Reshaping a nanobody against an antibiotic biosynthesis monooxygenase

The surface this nanobody covers on its target, an antibiotic biosynthesis monooxygenase, is mostly helical, with some beta strand and a little loop alongside. It mixes nonpolar side chains with charged ones and exposed backbone groups.

The target sequence: MTYITNVFHMTVEPEALEEFKGLIAQIIALSNKEPETLIYEYSLGQDGRSVHIVERYLTDGVLPHVENTFGPFAERFLKLATIHALYVYGEPPADLRAKLQSFGAVFLAPLAGFARATVAA

The starting nanobody: QLQLVETGGGLVKPGGSLRLSCVVSGFSLSIGNMAWVRQAPGKELEWVSSILNIWDITYYEDSVKGRFTISTDNAKNTLYLQMSSLKPEDTAVYYCARADGLFIHGDYVHWGQGTQVTVSS

The predicted pose of the binder on its target:
Amino acid sequence: MTYITNVFHMTVEPEALEEFKGLIAQIIALSNKEPETLIYEYSLGQDGRSVHIVERYLTDGVLPHVENTFGPFAERFLKLATIHALYVYGEPPADLRAKLQSFGAVFLAPLAGFARATVAA
Amino acid sequence: QLQLVETGGGLVKPGGSLRLSCVVSGFSLSIGNMAWVRQAPGKELEWVSSILNIWDITYYEDSVKGRFTISTDNAKNTLYLQMSSLKPEDTAVYYCARADGLFIHGDYVHWGQGTQVTVSS
């Protein structure tokens, strides 16, 4: 399995949170149609401001999501949220790695562990 | 090796035009977060314009809106600043810079050497 997992750390000010929830609902709905997007989850911290996204893709799904699905929402998203960090787990191919590096990604290569394939019984 | 090389500066009369170029090597500009930053004599660095190239999102400092245009040519891996209606207060050394991450301005991690623009009668 060739997964790429991305974790974003960001903040959304409390007064922007309702608008942000509305925006990400649209992005999530479109992301749910992407067969190569395996995880796409937003979580809110106890401070009411910290937001993390956990994303997992088959390798070929990363750039189509970023460019085509997220792209139309990017300007509005960046007005509502401040991105502090991007962590990328896996072994992205050289071309993908170079593009994620332009986002300021911190890359973490597999050290040990496993991921189970999710199969409905 | 990442390198940023600015060219296209010079002496121009008020109302004139110049196009600055920044040739980028060592990374692909197609997904980059790039900026133009200037420093007038005896002044602090001043952000001028930024582009989030993957989504073609552009930002401008208020005093240059409508007069300056940031753009890229991905085939040449080159960032441009088209300057028109130039004023004496635009006189500065102009730097091409790469931001680390999705910031509009602020934390620049790579800088060019700068090109001088002088606007005088």

Residues are numbered sequentially along each chain, without an antibody scheme. Every structure and change in binding described here is computed rather than measured.

At the start, the binder's CDR2 loop sets Ile54, Trp55 and Ile57 against the target's helices. Ile31 in CDR1 rests on target Lys99, and Leu102 in CDR3 meets target Phe103. Each candidate is made from the best design so far and compared with it.

The first candidate changes glycine 101 to lysine in CDR3, which seems to leave predicted complex formation unaffected. Like the glycine, the lysine only grazes target Ser102, Phe103 and Gly104. A backbone hydrogen bond appears between binder Asp100 and target Gly104 without evident benefit, and the starting design stays.

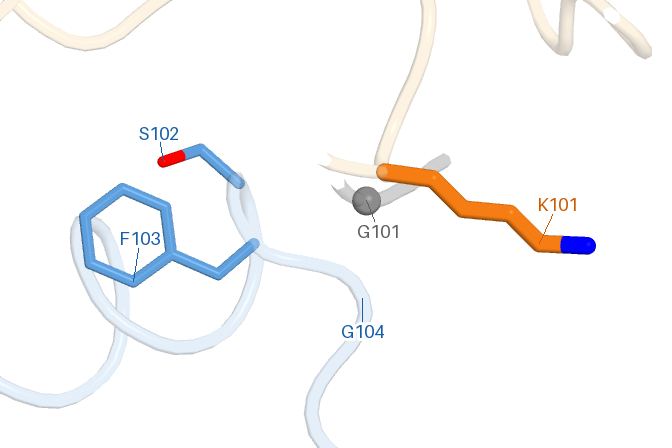
Glycine 101 to lysine, with the old residue in gray, the new in orange, and target Ser102, Phe103 and Gly104 in blue. The close-ups each come from a single predicted structure, whose polar contacts are dashed; some don't hold up in repeat predictions, and the text doesn't count them.

Introduced together, tryptophan 55 to tyrosine in CDR2 and phenylalanine 103 to tyrosine in CDR3 are a large setback for predicted binding. Trp55 lies against target Val66, Phe70, Gly71, Ala74, Leu78 and Phe103, and hydrogen bonds to the Val66 backbone, whereas the binder's Phe103 only brushes target Ile83. The candidate cannot be placed reliably on the target. Losing the broad indole ring is the likelier cause, though the two replacements are not separated.

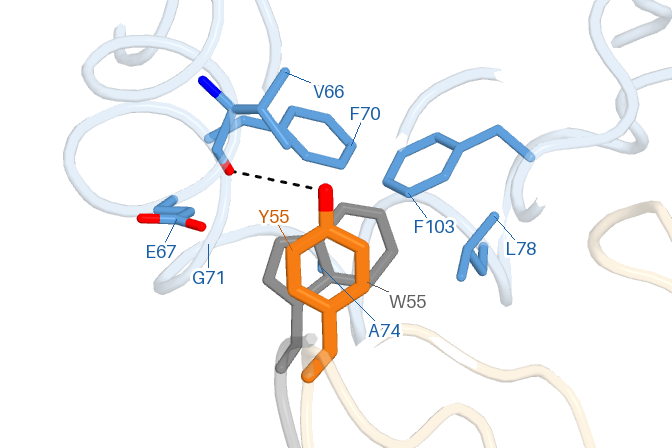
Tryptophan 55 to tyrosine, among target residues including Val66, Phe70, Leu78 and Phe103.

For glycine 32 to leucine in CDR1 with aspartate 100 to leucine in CDR3, the computed outcome is a complex of about the same stability. Position 32 still only skims target Ser102, and Leu100 makes glancing contact with target Gln101, Ser102 and Gly104. The added nonpolar bulk apparently finds nowhere to settle.

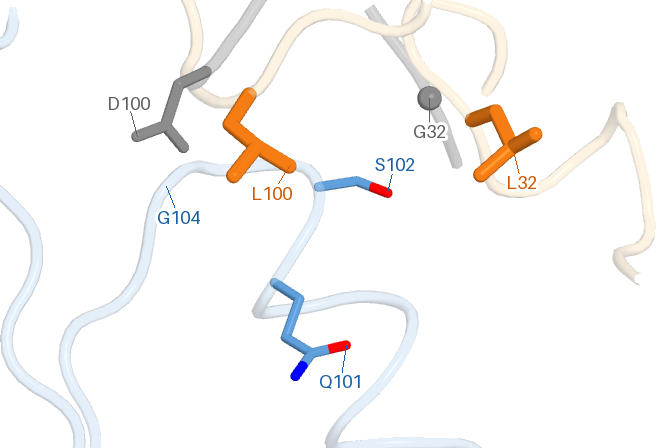
Glycine 32 to leucine and aspartate 100 to leucine, beside target Gln101, Ser102 and Gly104.

Relative to the best design so far, serine 30 to aspartate in CDR1 with aspartate 100 to glutamate seems to make little difference to modelled complex formation. Position 30 has no lasting target contact either way. Glutamate, one carbon longer than aspartate, lies against target Gln101 and hydrogen bonds to it, but the pair is not kept.

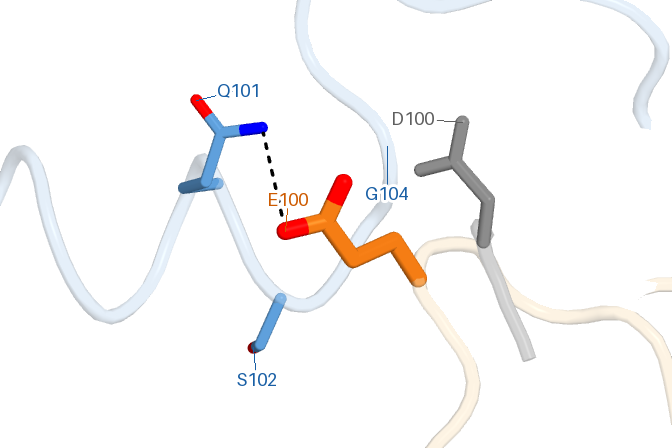
Aspartate 100 to glutamate, with target Gln101, Ser102 and Gly104.

In CDR1, phenylalanine 27 to tyrosine is a neutral change for predicted binding. The phenylalanine has no consistent contact, and the tyrosine, with its extra hydroxyl, only just reaches target Ser102. The position is probably too peripheral for so small an addition to matter.

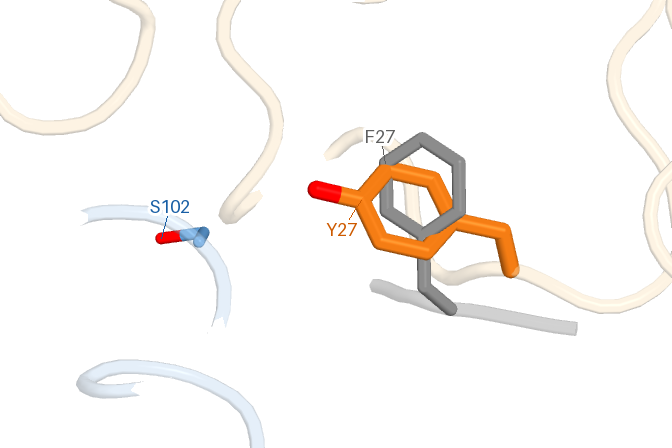
Phenylalanine 27 to tyrosine, near target Ser102.

Changing tryptophan 55 to valine and phenylalanine 103 to methionine is predicted to destabilize the complex severely. No dependable binding arrangement emerges, so the new contacts are unknown. Valine is nonpolar, but it can neither cover the area tryptophan does nor donate a side-chain hydrogen bond to target Val66. That plausibly explains the loss, although the methionine may contribute.

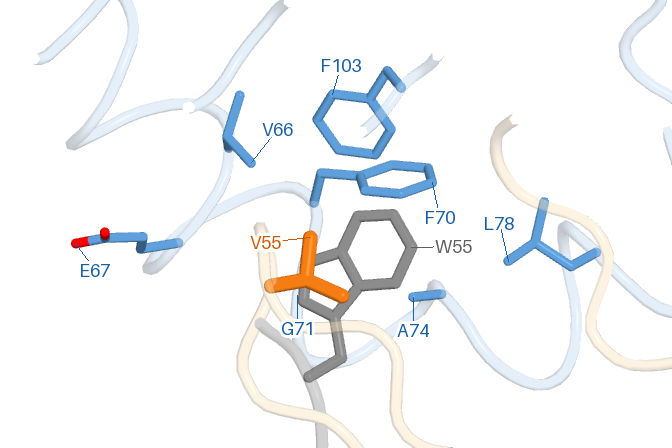
Tryptophan 55 to valine, with target residues including Val66, Phe70, Ala74 and Leu78.

On its own, isoleucine 57 to lysine seems to strongly disfavor complex formation in the prediction. Ile57 sits against target Ala74 and Glu75, and with lysine the binder's placement becomes uncertain. One might expect a lysine to pair with that glutamate, but the result suggests that compact nonpolar packing matters more here than an opposite charge.

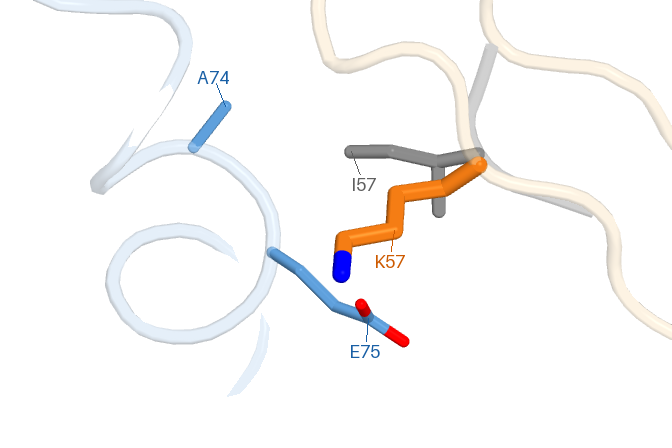
Isoleucine 57 to lysine, laid onto the earlier design's pose beside target Ala74 and Glu75.

Introduced into this binder, isoleucine 31 to aspartate and isoleucine 54 to valine are together neutral for predicted binding. Asp31 stays against target Lys99, adding a salt bridge to it and a hydrogen bond from its own backbone to target Ser102. The shorter Val54 keeps contact with target Phe103 but loses Glu67. A gain and a loss may be cancelling, and neither replacement is kept here.

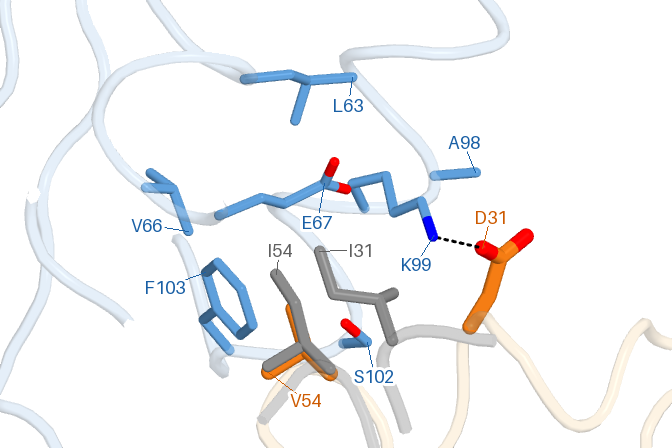
Isoleucine 31 to aspartate and isoleucine 54 to valine, with target residues including Glu67, Lys99, Ser102 and Phe103.

The modelled outcome of leucine 102 to isoleucine is an essentially unchanged complex stability. The isoleucine holds on to target Phe103 and also meets target Ile83. This spot seems to accept either shape of an equally sized nonpolar side chain, and the leucine stays.

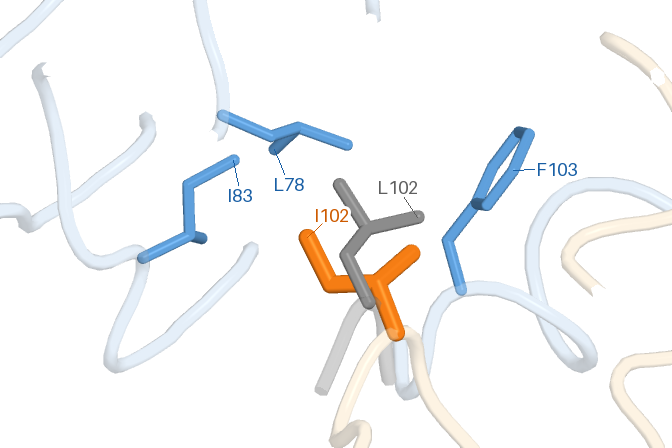
Leucine 102 to isoleucine, with target Leu78, Ile83 and Phe103.

Compared with the best design so far, leucine 102 to threonine with phenylalanine 103 to leucine seems to disfavor predicted complex formation. The original residues touch target Phe103 and, faintly, Ile83, while the candidate has no trustworthy position on the target. A small polar threonine may suit that nonpolar patch poorly, but either replacement could be responsible.

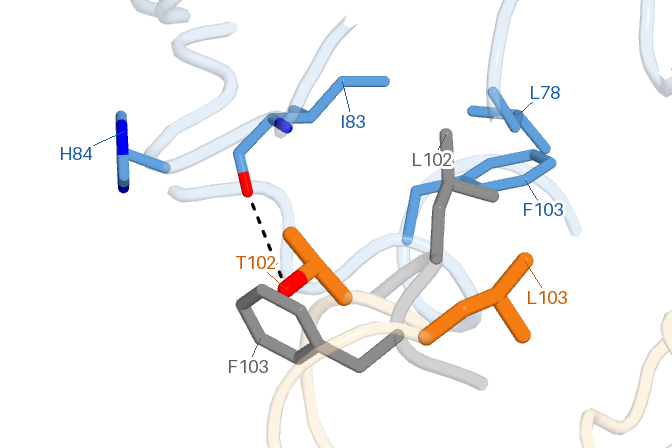
Leucine 102 to threonine and phenylalanine 103 to leucine, with target Leu78, Ile83, His84 and Phe103.

Made alone in the starting design, phenylalanine 103 to glutamine is an improvement for predicted binding. Where the ring merely brushes target Ile83, the glutamine hydrogen bonds to its backbone. An amide can pair with a strand's exposed backbone as a phenyl ring cannot, which likely explains the gain. This candidate becomes the best design so far.

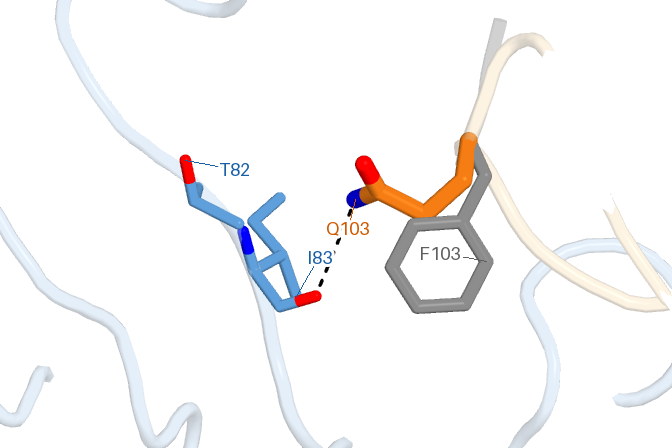
Phenylalanine 103 to glutamine, beside target Thr82 and Ile83.

With Gln103 in place, asparagine 33 to isoleucine in CDR1 is computed to destabilize the complex. Asn33 hydrogen bonds to the backbone of target Ser102, while isoleucine has no polar side-chain group and makes no lasting contact. Binder Ile31 also loses the contact with target Ala98 and the backbone hydrogen bond to Ser102 that it has in the best design so far. Asn33 may therefore help position the loop, and it stays.

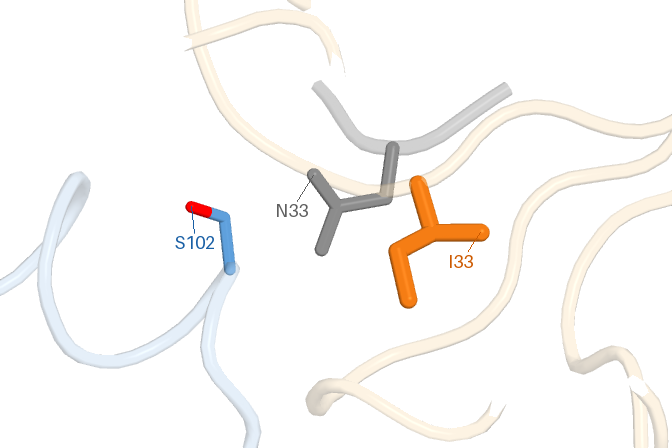
Asparagine 33 to isoleucine, next to target Ser102.

Relative to the best design so far, isoleucine 31 to aspartate with aspartate 100 to glutamate seems to favor modelled complex formation. Asp31 trades packing against target Lys99 for a salt bridge, keeping the contacts with Ala98 and Ser102. Glu100 hydrogen bonds to target Gln101, as Asp100 does in this background. Elsewhere, binder Trp55 gains contact with target Leu78, and binder Leu102 with target Ile83.

The charge pair is an appealing explanation, but neither replacement is tested alone, and each appears in an earlier neutral pair. Both are carried forward with Gln103.

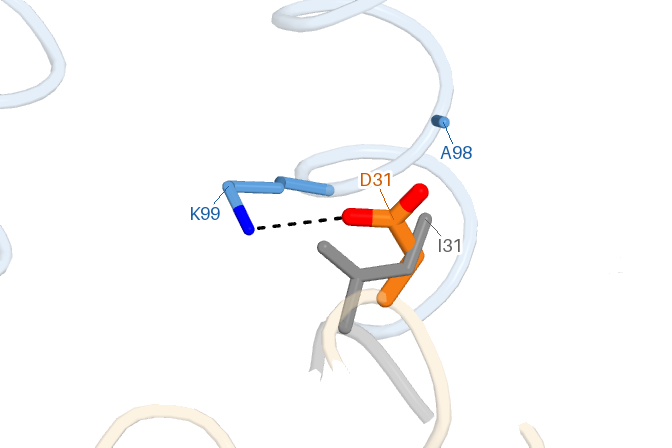
Isoleucine 31 to aspartate, with target Ala98 and Lys99.

Introduced into this updated binder, aspartate 31 to serine and isoleucine 54 to threonine are a neutral change for computed binding. Ser31 keeps the backbone hydrogen bond to target Ser102 but gives up Ala98 and the salt bridge. Thr54 leaves target Glu67, stays against Phe103, and both touches and hydrogen bonds to Lys99. The lysine may simply be swapping one polar partner for another. The pair is not adopted.

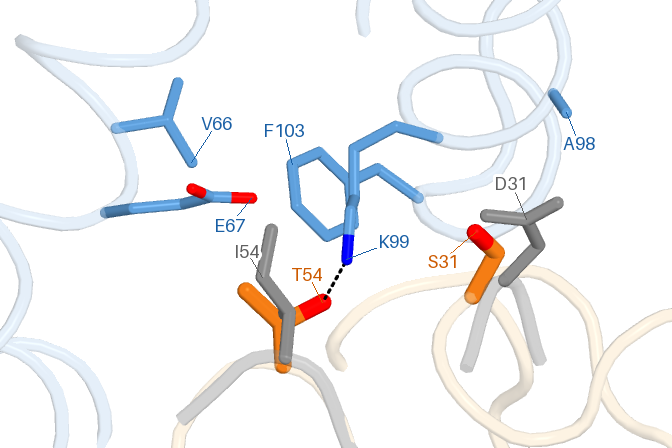
Aspartate 31 to serine and isoleucine 54 to threonine, with target Val66, Glu67, Ala98, Lys99 and Phe103.

The predicted outcome of leucine 102 to alanine is a greatly destabilized complex. Leucine spans target Ile83 and Phe103, whereas alanine reaches only Phe103. Since isoleucine is tolerated earlier, the likely requirement is enough nonpolar volume to fill this space.

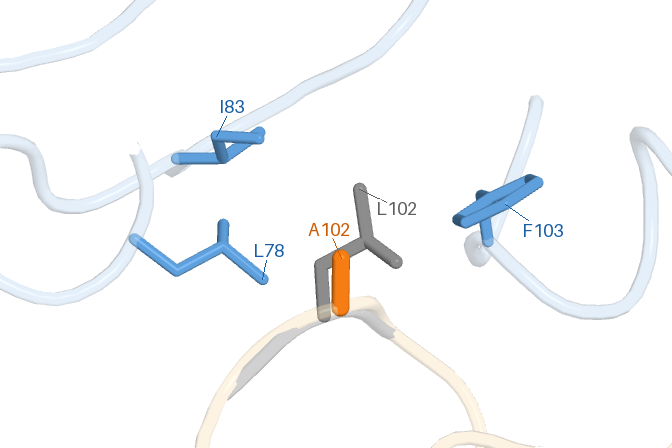
Leucine 102 to alanine, with target Leu78, Ile83 and Phe103.

Against the best design so far, tryptophan 55 to phenylalanine with isoleucine 57 to valine seems to sharply disfavor predicted complex formation. The binder can no longer be placed with confidence. Both replacements look conservative, yet phenylalanine cannot hydrogen bond to target Val66, and valine offers less surface to Ala74 and Glu75. Their shares are unknown, but this helical patch appears to need a close fit.

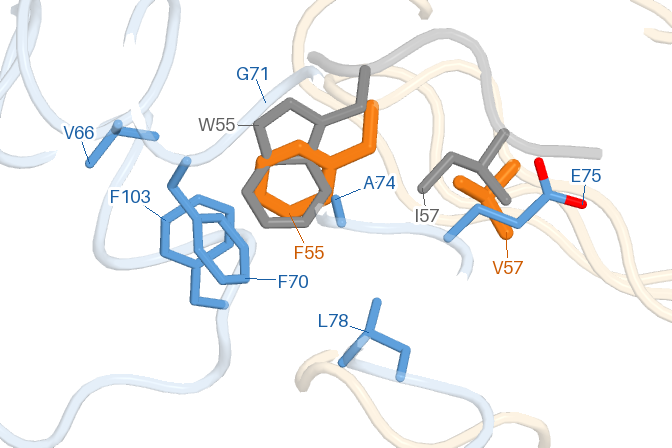
Tryptophan 55 to phenylalanine and isoleucine 57 to valine, with target residues including Val66, Phe70, Ala74 and Glu75.

Introduced into CDR3, isoleucine 104 to proline and aspartate 107 to arginine are a large improvement for predicted binding. Neither position makes sustained contact with the target before or after, so the contacts do not explain the result. Proline might restrict the loop to a useful shape, and arginine reverses a local charge, but these are only possibilities. Both replacements are kept.

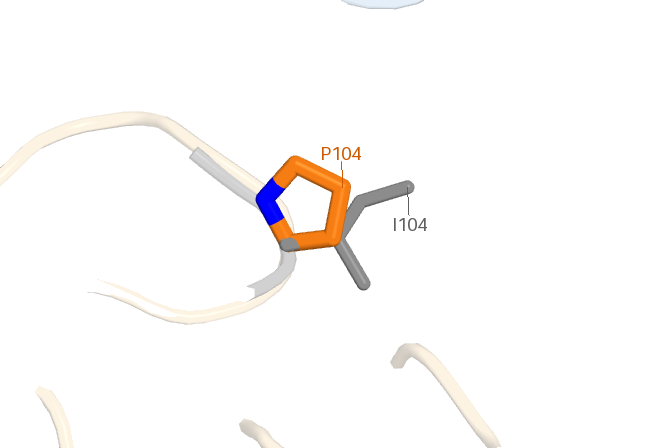
Isoleucine 104 to proline, with no target residue close enough to be drawn.

That candidate is the best overall. It carries Asp31, Glu100, Gln103, Pro104 and Arg107, has a confidently modelled interface, and is predicted to bind far better than the starting nanobody.

Its sequence: QLQLVETGGGLVKPGGSLRLSCVVSGFSLSDGNMAWVRQAPGKELEWVSSILNIWDITYYEDSVKGRFTISTDNAKNTLYLQMSSLKPEDTAVYYCARAEGLQPHGRYVHWGQGTQVTVSS

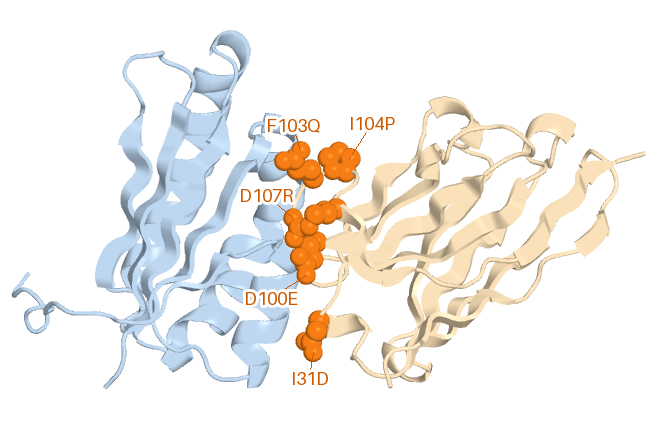
The whole final complex, with the target in pale blue, the binder in pale orange, and side chains that differ from the start as orange spheres.

Against this target, the predictions favor a closely fitted nonpolar core. Binder Trp55 covers the patch around target Phe70 and Leu78 while hydrogen bonding to the Val66 backbone. Ile57 covers target Ala74 and Glu75, and a leucine-sized side chain at binder position 102 spans target Ile83 and Phe103. Binder position 54 looks more forgiving, accepting valine or threonine in paired replacements.

Around that core, they favor polar partners: amides at binder positions 33 and 103 for the backbones of target Ser102 and Ile83 and, as a pair, Asp31 facing target Lys99 and Glu100 facing target Gln101. Binder Pro104 and Arg107 are favored together despite making no steady contact. The predictions argue against shrinking Trp55 or Leu102, putting lysine at position 57, or making position 33 nonpolar, and they show little return from added bulk at binder positions 27, 32 and 101.